# Minibinder design against a fungal DUF1748-domain-containing protein

The target, a DUF1748-domain-containing protein from fungi: MWGKLFHYTVDAMLVTTVLAGIKRNTGLQPATSKIENADVRGYVEKYLQLGERVLDESLPYMKVSPFFEDEN

The starting minibinder: SEEELDEILEMAEAELDAIEEAAGNSPDAEEIVKGGKLSLRRLKRFLKILMRIAAPNSSKLRRSIITNFKVAVVILINIVKALN

Predicted complex (target, then binder):
Amino acid sequence: MWGKLFHYTVDAMLVTTVLAGIKRNTGLQPATSKIENADVRGYVEKYLQLGERVLDESLPYMKVSPFFEDEN
Amino acid sequence: SEEELDEILEMAEAELDAIEEAAGNSPDAEEIVKGGKLSLRRLKRFLKILMRIAAPNSSKLRRSIITNFKVAVVILINIVKALN
């Protein structure tokens, strides 16, 4: 069962991180303001905020990775 | 291009295989690496769909998707390293 929790948690974290990166690159973001239920809207906003924090914490690892090239 | 996502995944899977081997090919390492590969494969599929929906009109969005898949790959690889 631990393996399944790991998969769910990792998948969710990666998705929110990618969305945060796309927002920074393009300015596009999910339209959370269209969510009427304030509890649901709050959870979605916190989930997206997690991605911003993961992205910030991951930046040092990106700078030394072979997967990246410089962007001018 | 969607092909770049496939290439990035292939490189990531090779790196994950190397991590599994360094951990002695234990059952625990095998499960962690398999899970990581599945997570990246699902993310790739999601991003291909996103690219098809949004990308015909925005090369900037297409490039951002590719770049941020690379970010996710690096994060996942480091998680796998930490768990082994």

All structures and binding effects described here were predicted by computation, and none should be read as an experimental finding.

## Helix 2 at target H7 and D11, helix 1 at target F67

In the binder's S39N variant, predicted recognition of the target was intact, about level with the starting design. The helix 2 serine had hydrogen-bonded to target D11. Asparagine kept that bond, added one to the backbone of target H7 and rested against target V10. The extra reach brought no clear gain, so the starting design remained the parent, the best design so far and the basis for the next edits.

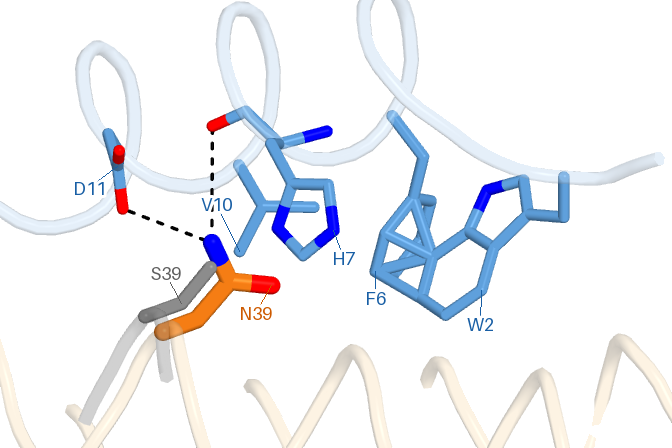
Binder edit S39N, with the old side chain in gray, the new one in orange and target W2, F6, H7, V10 and D11 in blue. Throughout, dashed lines are the polar contacts of just the one model drawn; the discussion ignores those that don't recur across predictions.

For S39R, the predicted call was essentially no change in binding. Arginine formed a salt bridge with target D11, hydrogen-bonded to target H7 and lay against both of them and V10. A long, positive side chain is a natural partner for an aspartate, but the cost of immobilizing it may have offset the new contacts. The parent was kept.

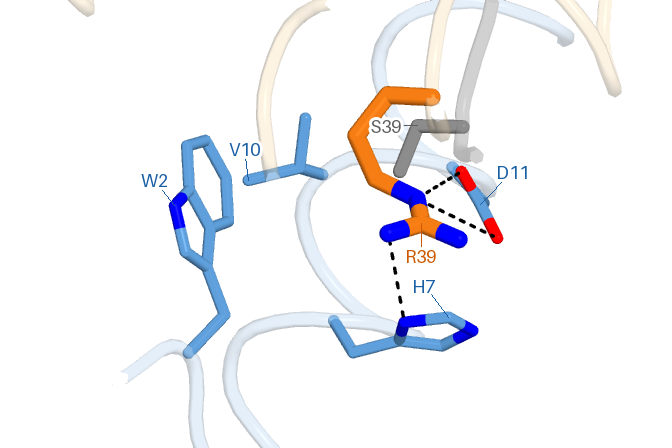
Binder edit S39R beside target W2, H7, V10 and D11.

With L9E, M11E and S39R in place, the binder roughly matched the parent in predicted binding. R39 repeated its contacts with target H7, V10 and D11. On binder helix 1, position 9 had no lasting contact as either residue, while E11 leaned on target F67 as methionine had. The two added negative charges seemed tolerated, but the set was not carried forward.

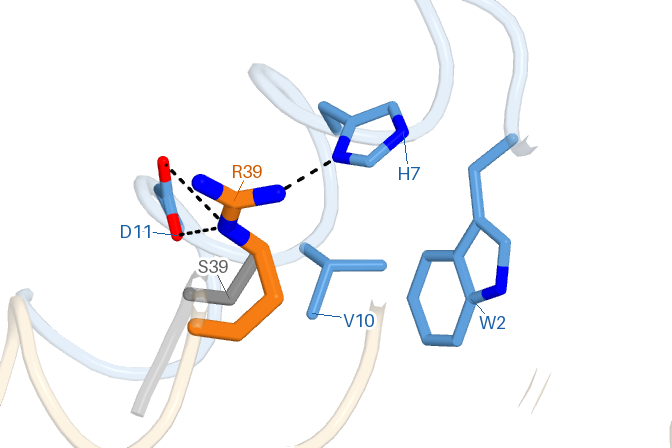
The S39R edit of this design, with target W2, H7, V10 and D11.

The set D28E, S39R and K60R also stood about level with the parent in modelled binding and was set aside. Binder position 28 made no stable contact, and R39 behaved as before. On helix 3, K60 had rested on target T26, whereas R60 only grazed target N25 and T26, preserving the charge with a looser fit.

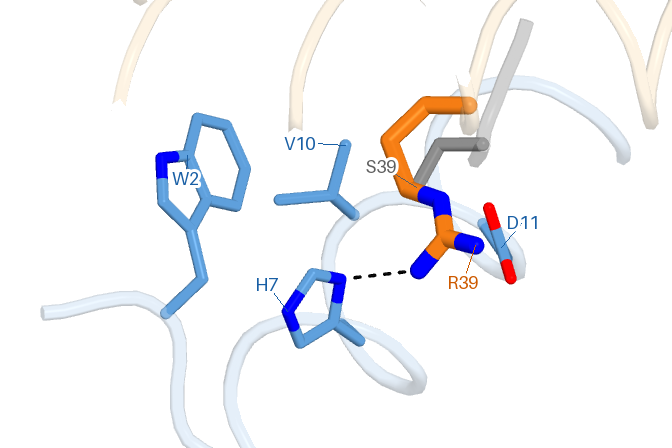
Binder position 39 with the S39R edit, near target W2, H7, V10 and D11.

M11E on its own seemed binding-neutral in the prediction. Both side chains lay against target F67, so the methylene groups of glutamate may have offered the ring enough nonpolar surface to stand in for methionine. The parent was unchanged.

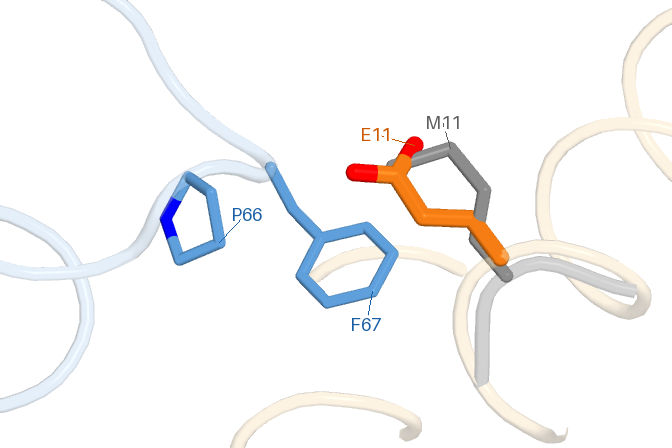
Binder edit M11E next to target P66 and F67.

## Helix 3 and the target's hydrophobic face

In the E31F, L61Y and V74W variant, predicted recognition was poorer, and the parent stayed. No reliable bound arrangement emerged, leaving only the old contacts to interpret. Binder E31 had brushed target G3, and binder L61 had skimmed target I22, T26 and L28. V74 had nestled among target Y61, M62, S65, F67 and F68. Tryptophan may have overfilled that site, although it was never tested alone.

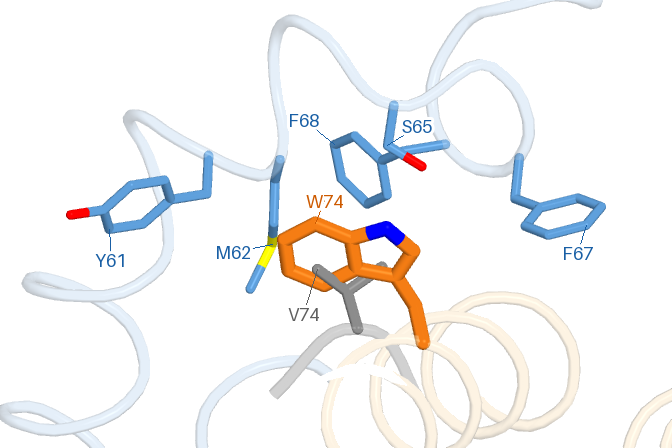
Binder edit V74W among target Y61, M62, S65, F67 and F68.

The predicted call on V71Y, L76F and I79Y was reduced binding, and the set was dropped. Binder Y71 kept valine's contact with target M62 but lost F68. F76 pressed on target V10, which leucine had only grazed, and Y79 stayed on target F6. Elsewhere, binder I65 gained target I22, but V73 lost target F67 and V74 lost target Y61 and S65. Together, the three rings probably shifted how helix 3 sat.

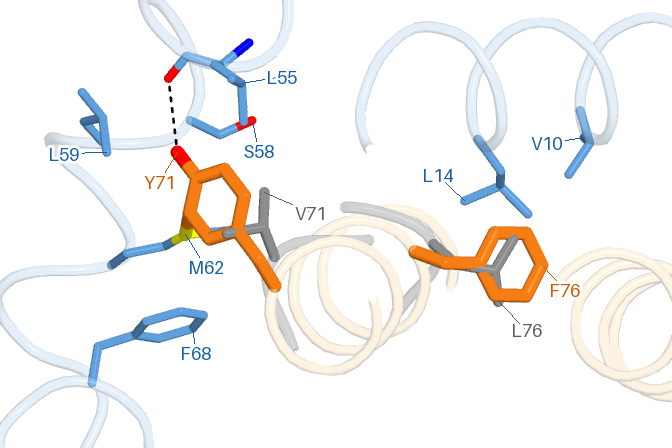
Binder edits V71Y and L76F, with target residues including V10, L14, M62 and F68.

## Around target H7 to V18, and positions outside the interface

With S39R, A55P and L76N in place, the binder was predicted to outperform the parent, and it became the new parent. R39 traded serine's hydrogen bond to target D11 for one to H7 and lay against target V10 and D11. N76 lightly touched target L14, where leucine had skimmed both V10 and L14. Loop position 55 had no stable contact, though proline may have stiffened the loop. Binder S64 gained target I22, while L43 lost target L14. This design alone could not apportion the credit.

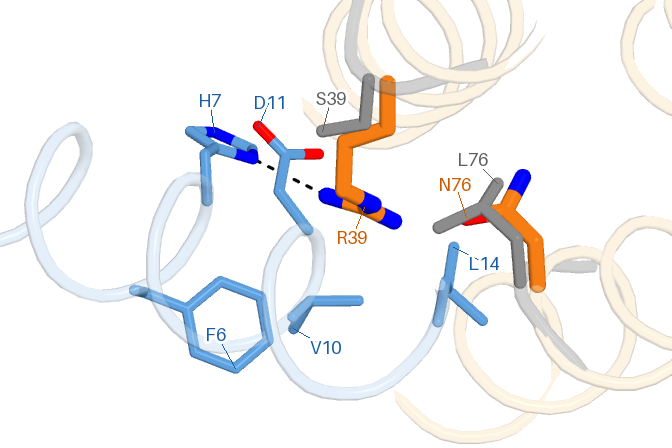
Binder edits S39R and L76N facing target F6, H7, V10, D11 and L14.

The set E3A, A18G and L47V surpassed that parent in computed binding and was carried forward. Binder positions 3 and 18 had no lasting contact before or after, and shortening L47 removed its faint touch on target V18. Binder L43 regained target L14, while S64 let go of target I22. Smaller side chains may have let the helices settle differently, but the contacts did not clearly explain the gain.

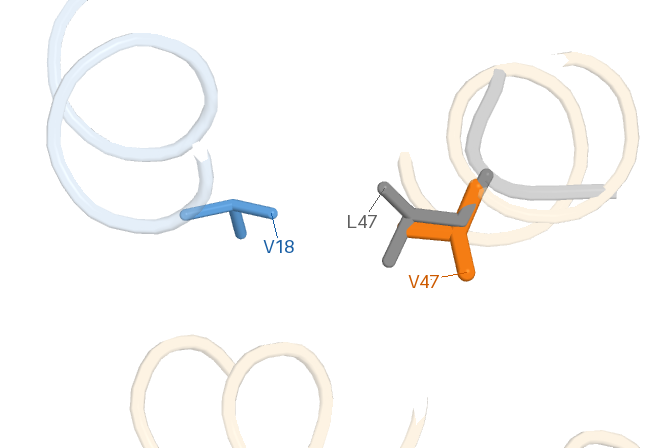
Binder edit L47V near target V18.

R39L, N78L and I79V together seemed to hurt predicted binding badly, and were rejected. L39 lay against target W2, H7, V10 and D11 but could not make arginine's hydrogen bond to H7. L78 stayed on target Y61, although binder V74 lost that contact, and V79 skimmed target F6, V10 and M13 as isoleucine had. The missing hydrogen bond and the altered packing around Y61 were both plausible causes.

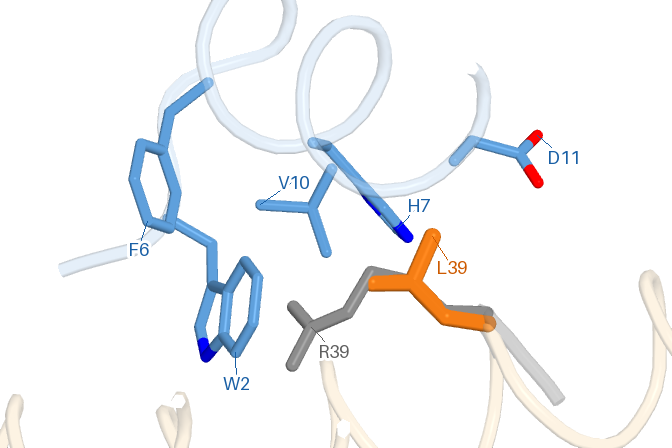
Binder edit R39L with target W2, F6, H7, V10 and D11.

In the L5P variant, predicted recognition was far better, and this design became the parent. Neither leucine nor proline held a contact with the target, so contacts did not explain the result. Binder position 5 lay near the start of helix 1, where proline is more easily accommodated than in mid-helix, and it may have influenced how that helix began or sat.

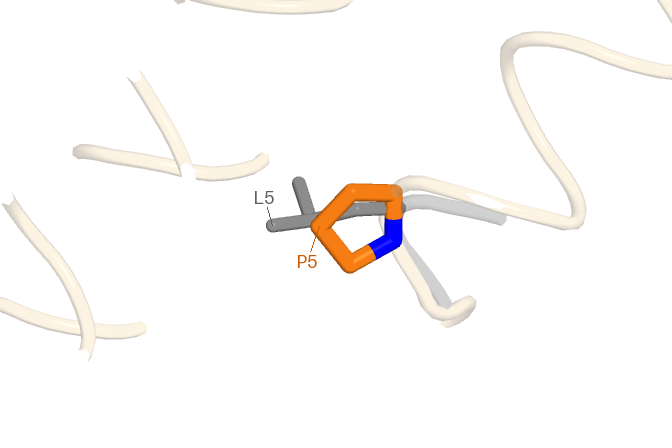
Binder edit L5P, with no target residue near enough to be drawn.

## The polar patch at target H7 and D11

For A12L, R42K and L50P, the predicted call was sharply reduced binding, so the parent was retained. The variant could not be placed on the target with confidence. In the parent, A12 had rested on target F67, R42 had formed a salt bridge with target D11, and L50 had grazed target V18 and I22. Proline could have disrupted helix 2, and leucine could have crowded target F67, but neither effect was isolated.

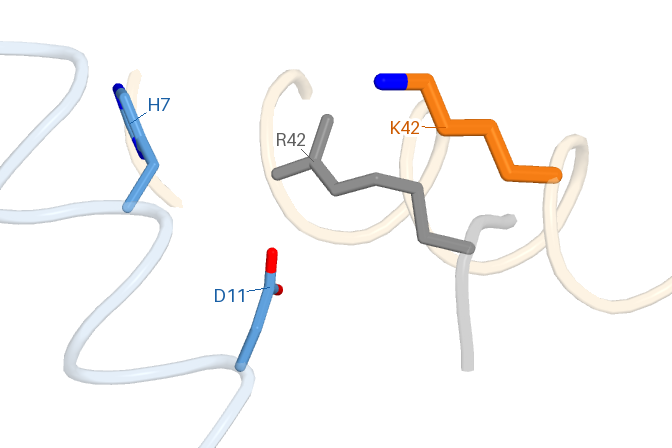
Binder edit R42K near target H7 and D11, with the variant laid onto the earlier design's pose.

With the reversion R39S in place, the binder underperformed the parent in predicted binding, and arginine was kept. Serine recovered its hydrogen bond to target D11, and binder L43 gained target V18, but the bond to target H7 and the packing against H7 and V10 disappeared. Since S39R had been neutral in the starting design, arginine's value apparently depended on the edits accumulated around it.

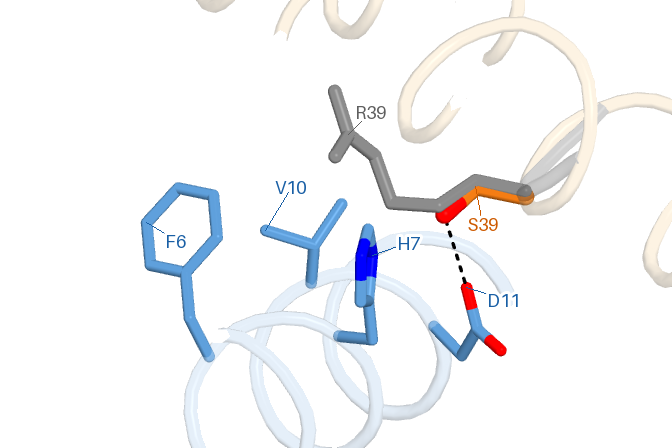
Binder edit R39S beside target F6, H7, V10 and D11.

## Helix 3 over target L14

The set T67W, K70V and N76I fell far below the parent in modelled binding and was discarded. It gave no dependable complex. Previously, binder T67 had brushed target F68, K70 had lain against the same ring, and N76 had rested on target L14. Added bulk at 67, shorter reach at 70 and a branched, nonpolar side chain at 76 could each have contributed.

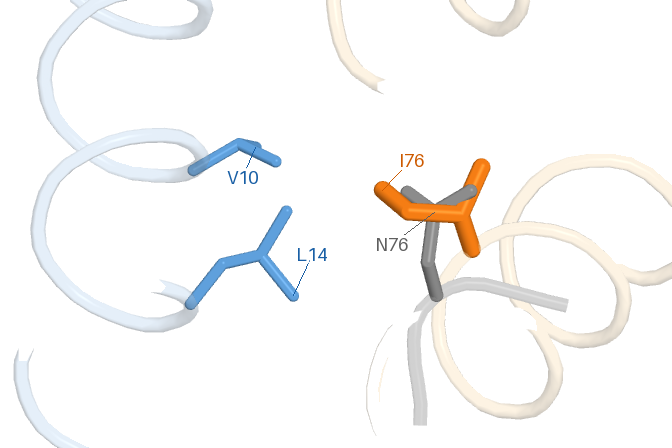
Binder edit N76I with target V10 and L14.

L9E, E10A and N76H seemed very damaging to predicted binding and were not adopted. Binder positions 9 and 10 had no stable target contact, and H76 still met target L14. Binder R42, F46 and I75 gained packing against target D11, V18 and M62, respectively. On helix 1, however, I8 lost target F67 and M11 lost target P66 and F67. That suggested helix 1 had moved away from the target loop, without showing which edit was responsible.

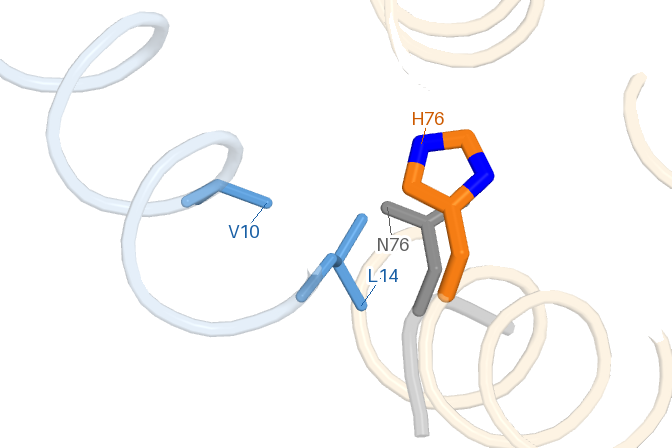
Binder edit N76H with target V10 and L14.

In the N76L variant, predicted recognition was poorer, so asparagine stayed. Both residues lay against target L14, and binder R39 even gained packing and a salt bridge with target D11. The contacts therefore did not account for the loss. Leucine would seem the natural partner for another leucine, yet this single edit favored asparagine, perhaps for its compact, polar shape.

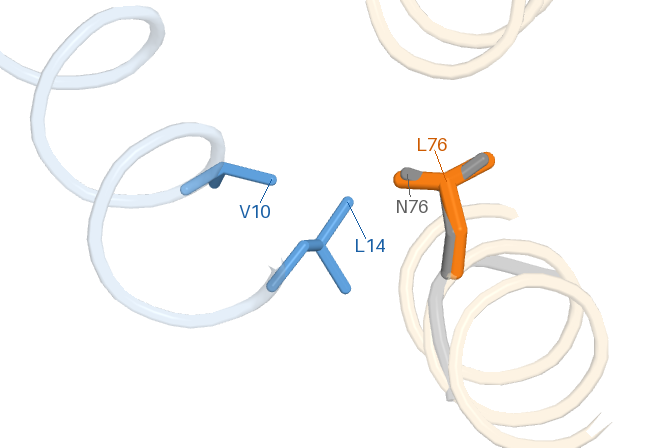
Binder edit N76L with target V10 and L14.

The predicted call on L50G, A72L and I75V was much weaker binding, with no trustworthy placement on the target, and the parent stood. Binder A72 had sat against target L14, I75 against target L14 and S58, and L50 at the edge of target V18 and I22. Leucine may have been too large for the alanine's space, valine may have left a gap, and glycine may have loosened helix 2.

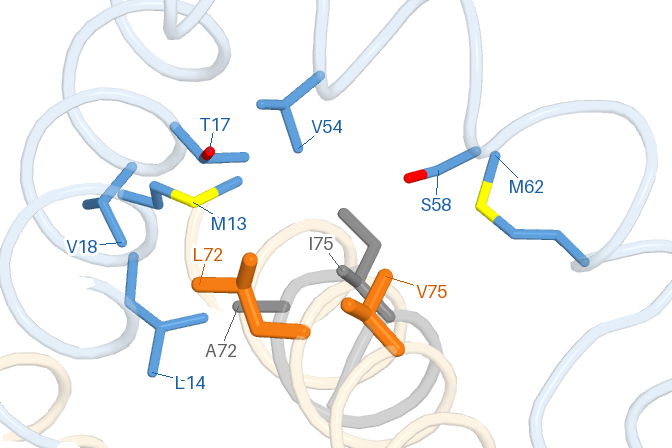
Binder edits I75V and A72L, with target residues including L14, T17, V18 and S58.

## Hydrogen bonds at target H7, G21 and N25

With G35D, R39S and N68Q in place, the binder was predicted to underperform the parent by a wide margin, and the edits were dropped. D35 packed and hydrogen-bonded with target H7, which glycine had hardly reached, while S39 gave up target H7 and V10 for a bond to D11. Q68 still lay against target V18 and G21 but lost asparagine's hydrogen bonds to the G21 backbone and target N25, perhaps because the extra methylene displaced its amide. Binder M11 also lost target P66, and N76 lost target L14.

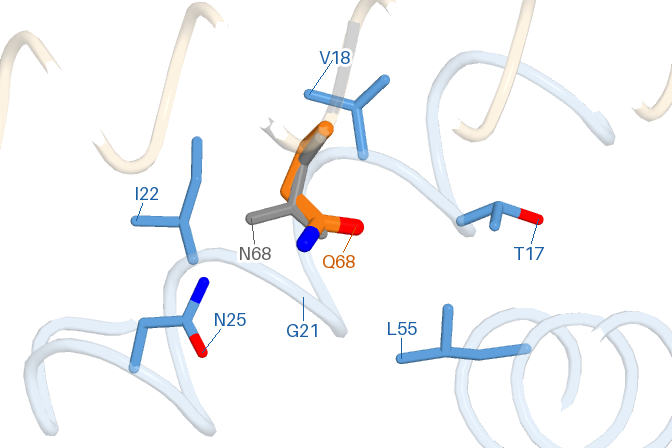
Binder edit N68Q among target T17, V18, G21, I22, N25 and L55.

The set G35D, R42K and N68Q ranked below the parent in predicted binding and was not kept. D35 again engaged target H7, K42 preserved the salt bridge with target D11, and Q68 again lacked the bonds to target G21 and N25. The milder loss than in the previous design was consistent with retaining binder R39. The missing bonds made N68Q a suspect, although it was never separated from G35D.

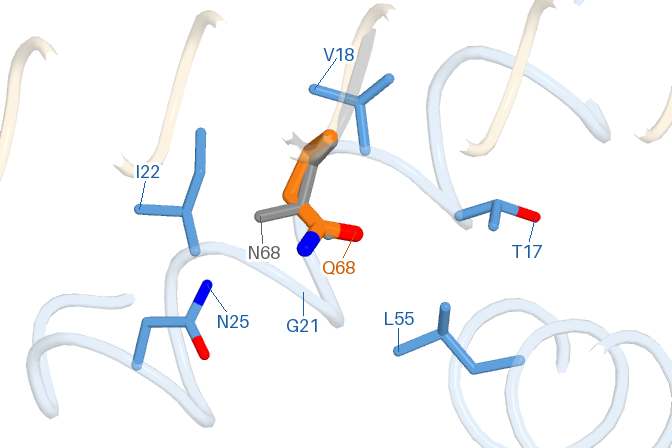
The N68Q edit of this design, with target residues including V18, G21 and N25.

## The whole interface and what the predictions favored

The best design overall was the parent established by L5P, carrying E3A, L5P, A18G, S39R, L47V, A55P and L76N. It was predicted to bind far better than the starting design, and its interface was modelled with confidence.

Its sequence: SEAEPDEILEMAEAELDGIEEAAGNSPDAEEIVKGGKLRLRRLKRFVKILMRIAPPNSSKLRRSIITNFKVAVVININIVKALN

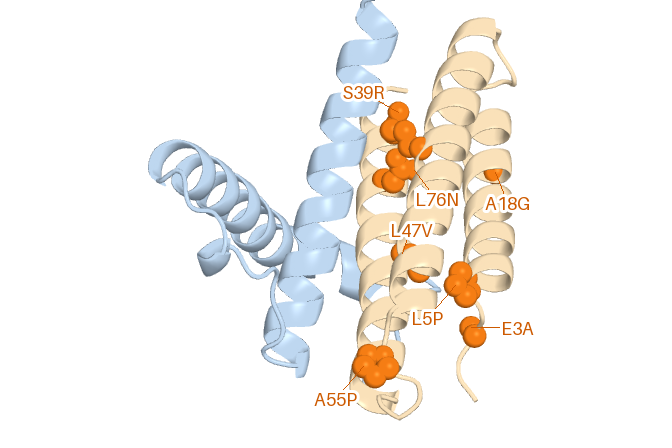
The whole final complex, with the target in pale blue, the binder in pale orange and side chains that differ from the start as orange spheres.

The predictions favored a closely fitted, largely nonpolar core. On helix 3, binder V71 and V74 met target M62 and F68, with V74 also reaching Y61, S65 and F67, while A72 and I75 covered target L14. From helix 2, L43 and F46 rested on target V15. Binder I8, M11, A12, E15, V73 and I77 surrounded target F67. Support for these positions came mainly from modelled contacts and combined edits.

Around that core, the predictions favored specific polar residues: arginine at binder 39 for target H7 and V10, a positive side chain at 42 for target D11, asparagine at 68 for target G21 and N25, and asparagine at 76 beside target L14. Single edits supported R39 and N76 in the final background, as well as P5, whose large benefit came without a steady target contact.

The predictions argued against returning binder 39 to serine or 76 to leucine. With less certainty about individual edits, they also disfavored sets that enlarged binder positions 12, 71, 72 or 74, put proline or glycine at 50, or lengthened N68. Extra contacts alone were a poor guide, and the favored design kept small to medium aliphatic side chains where helix 3 met the target's hydrophobic face.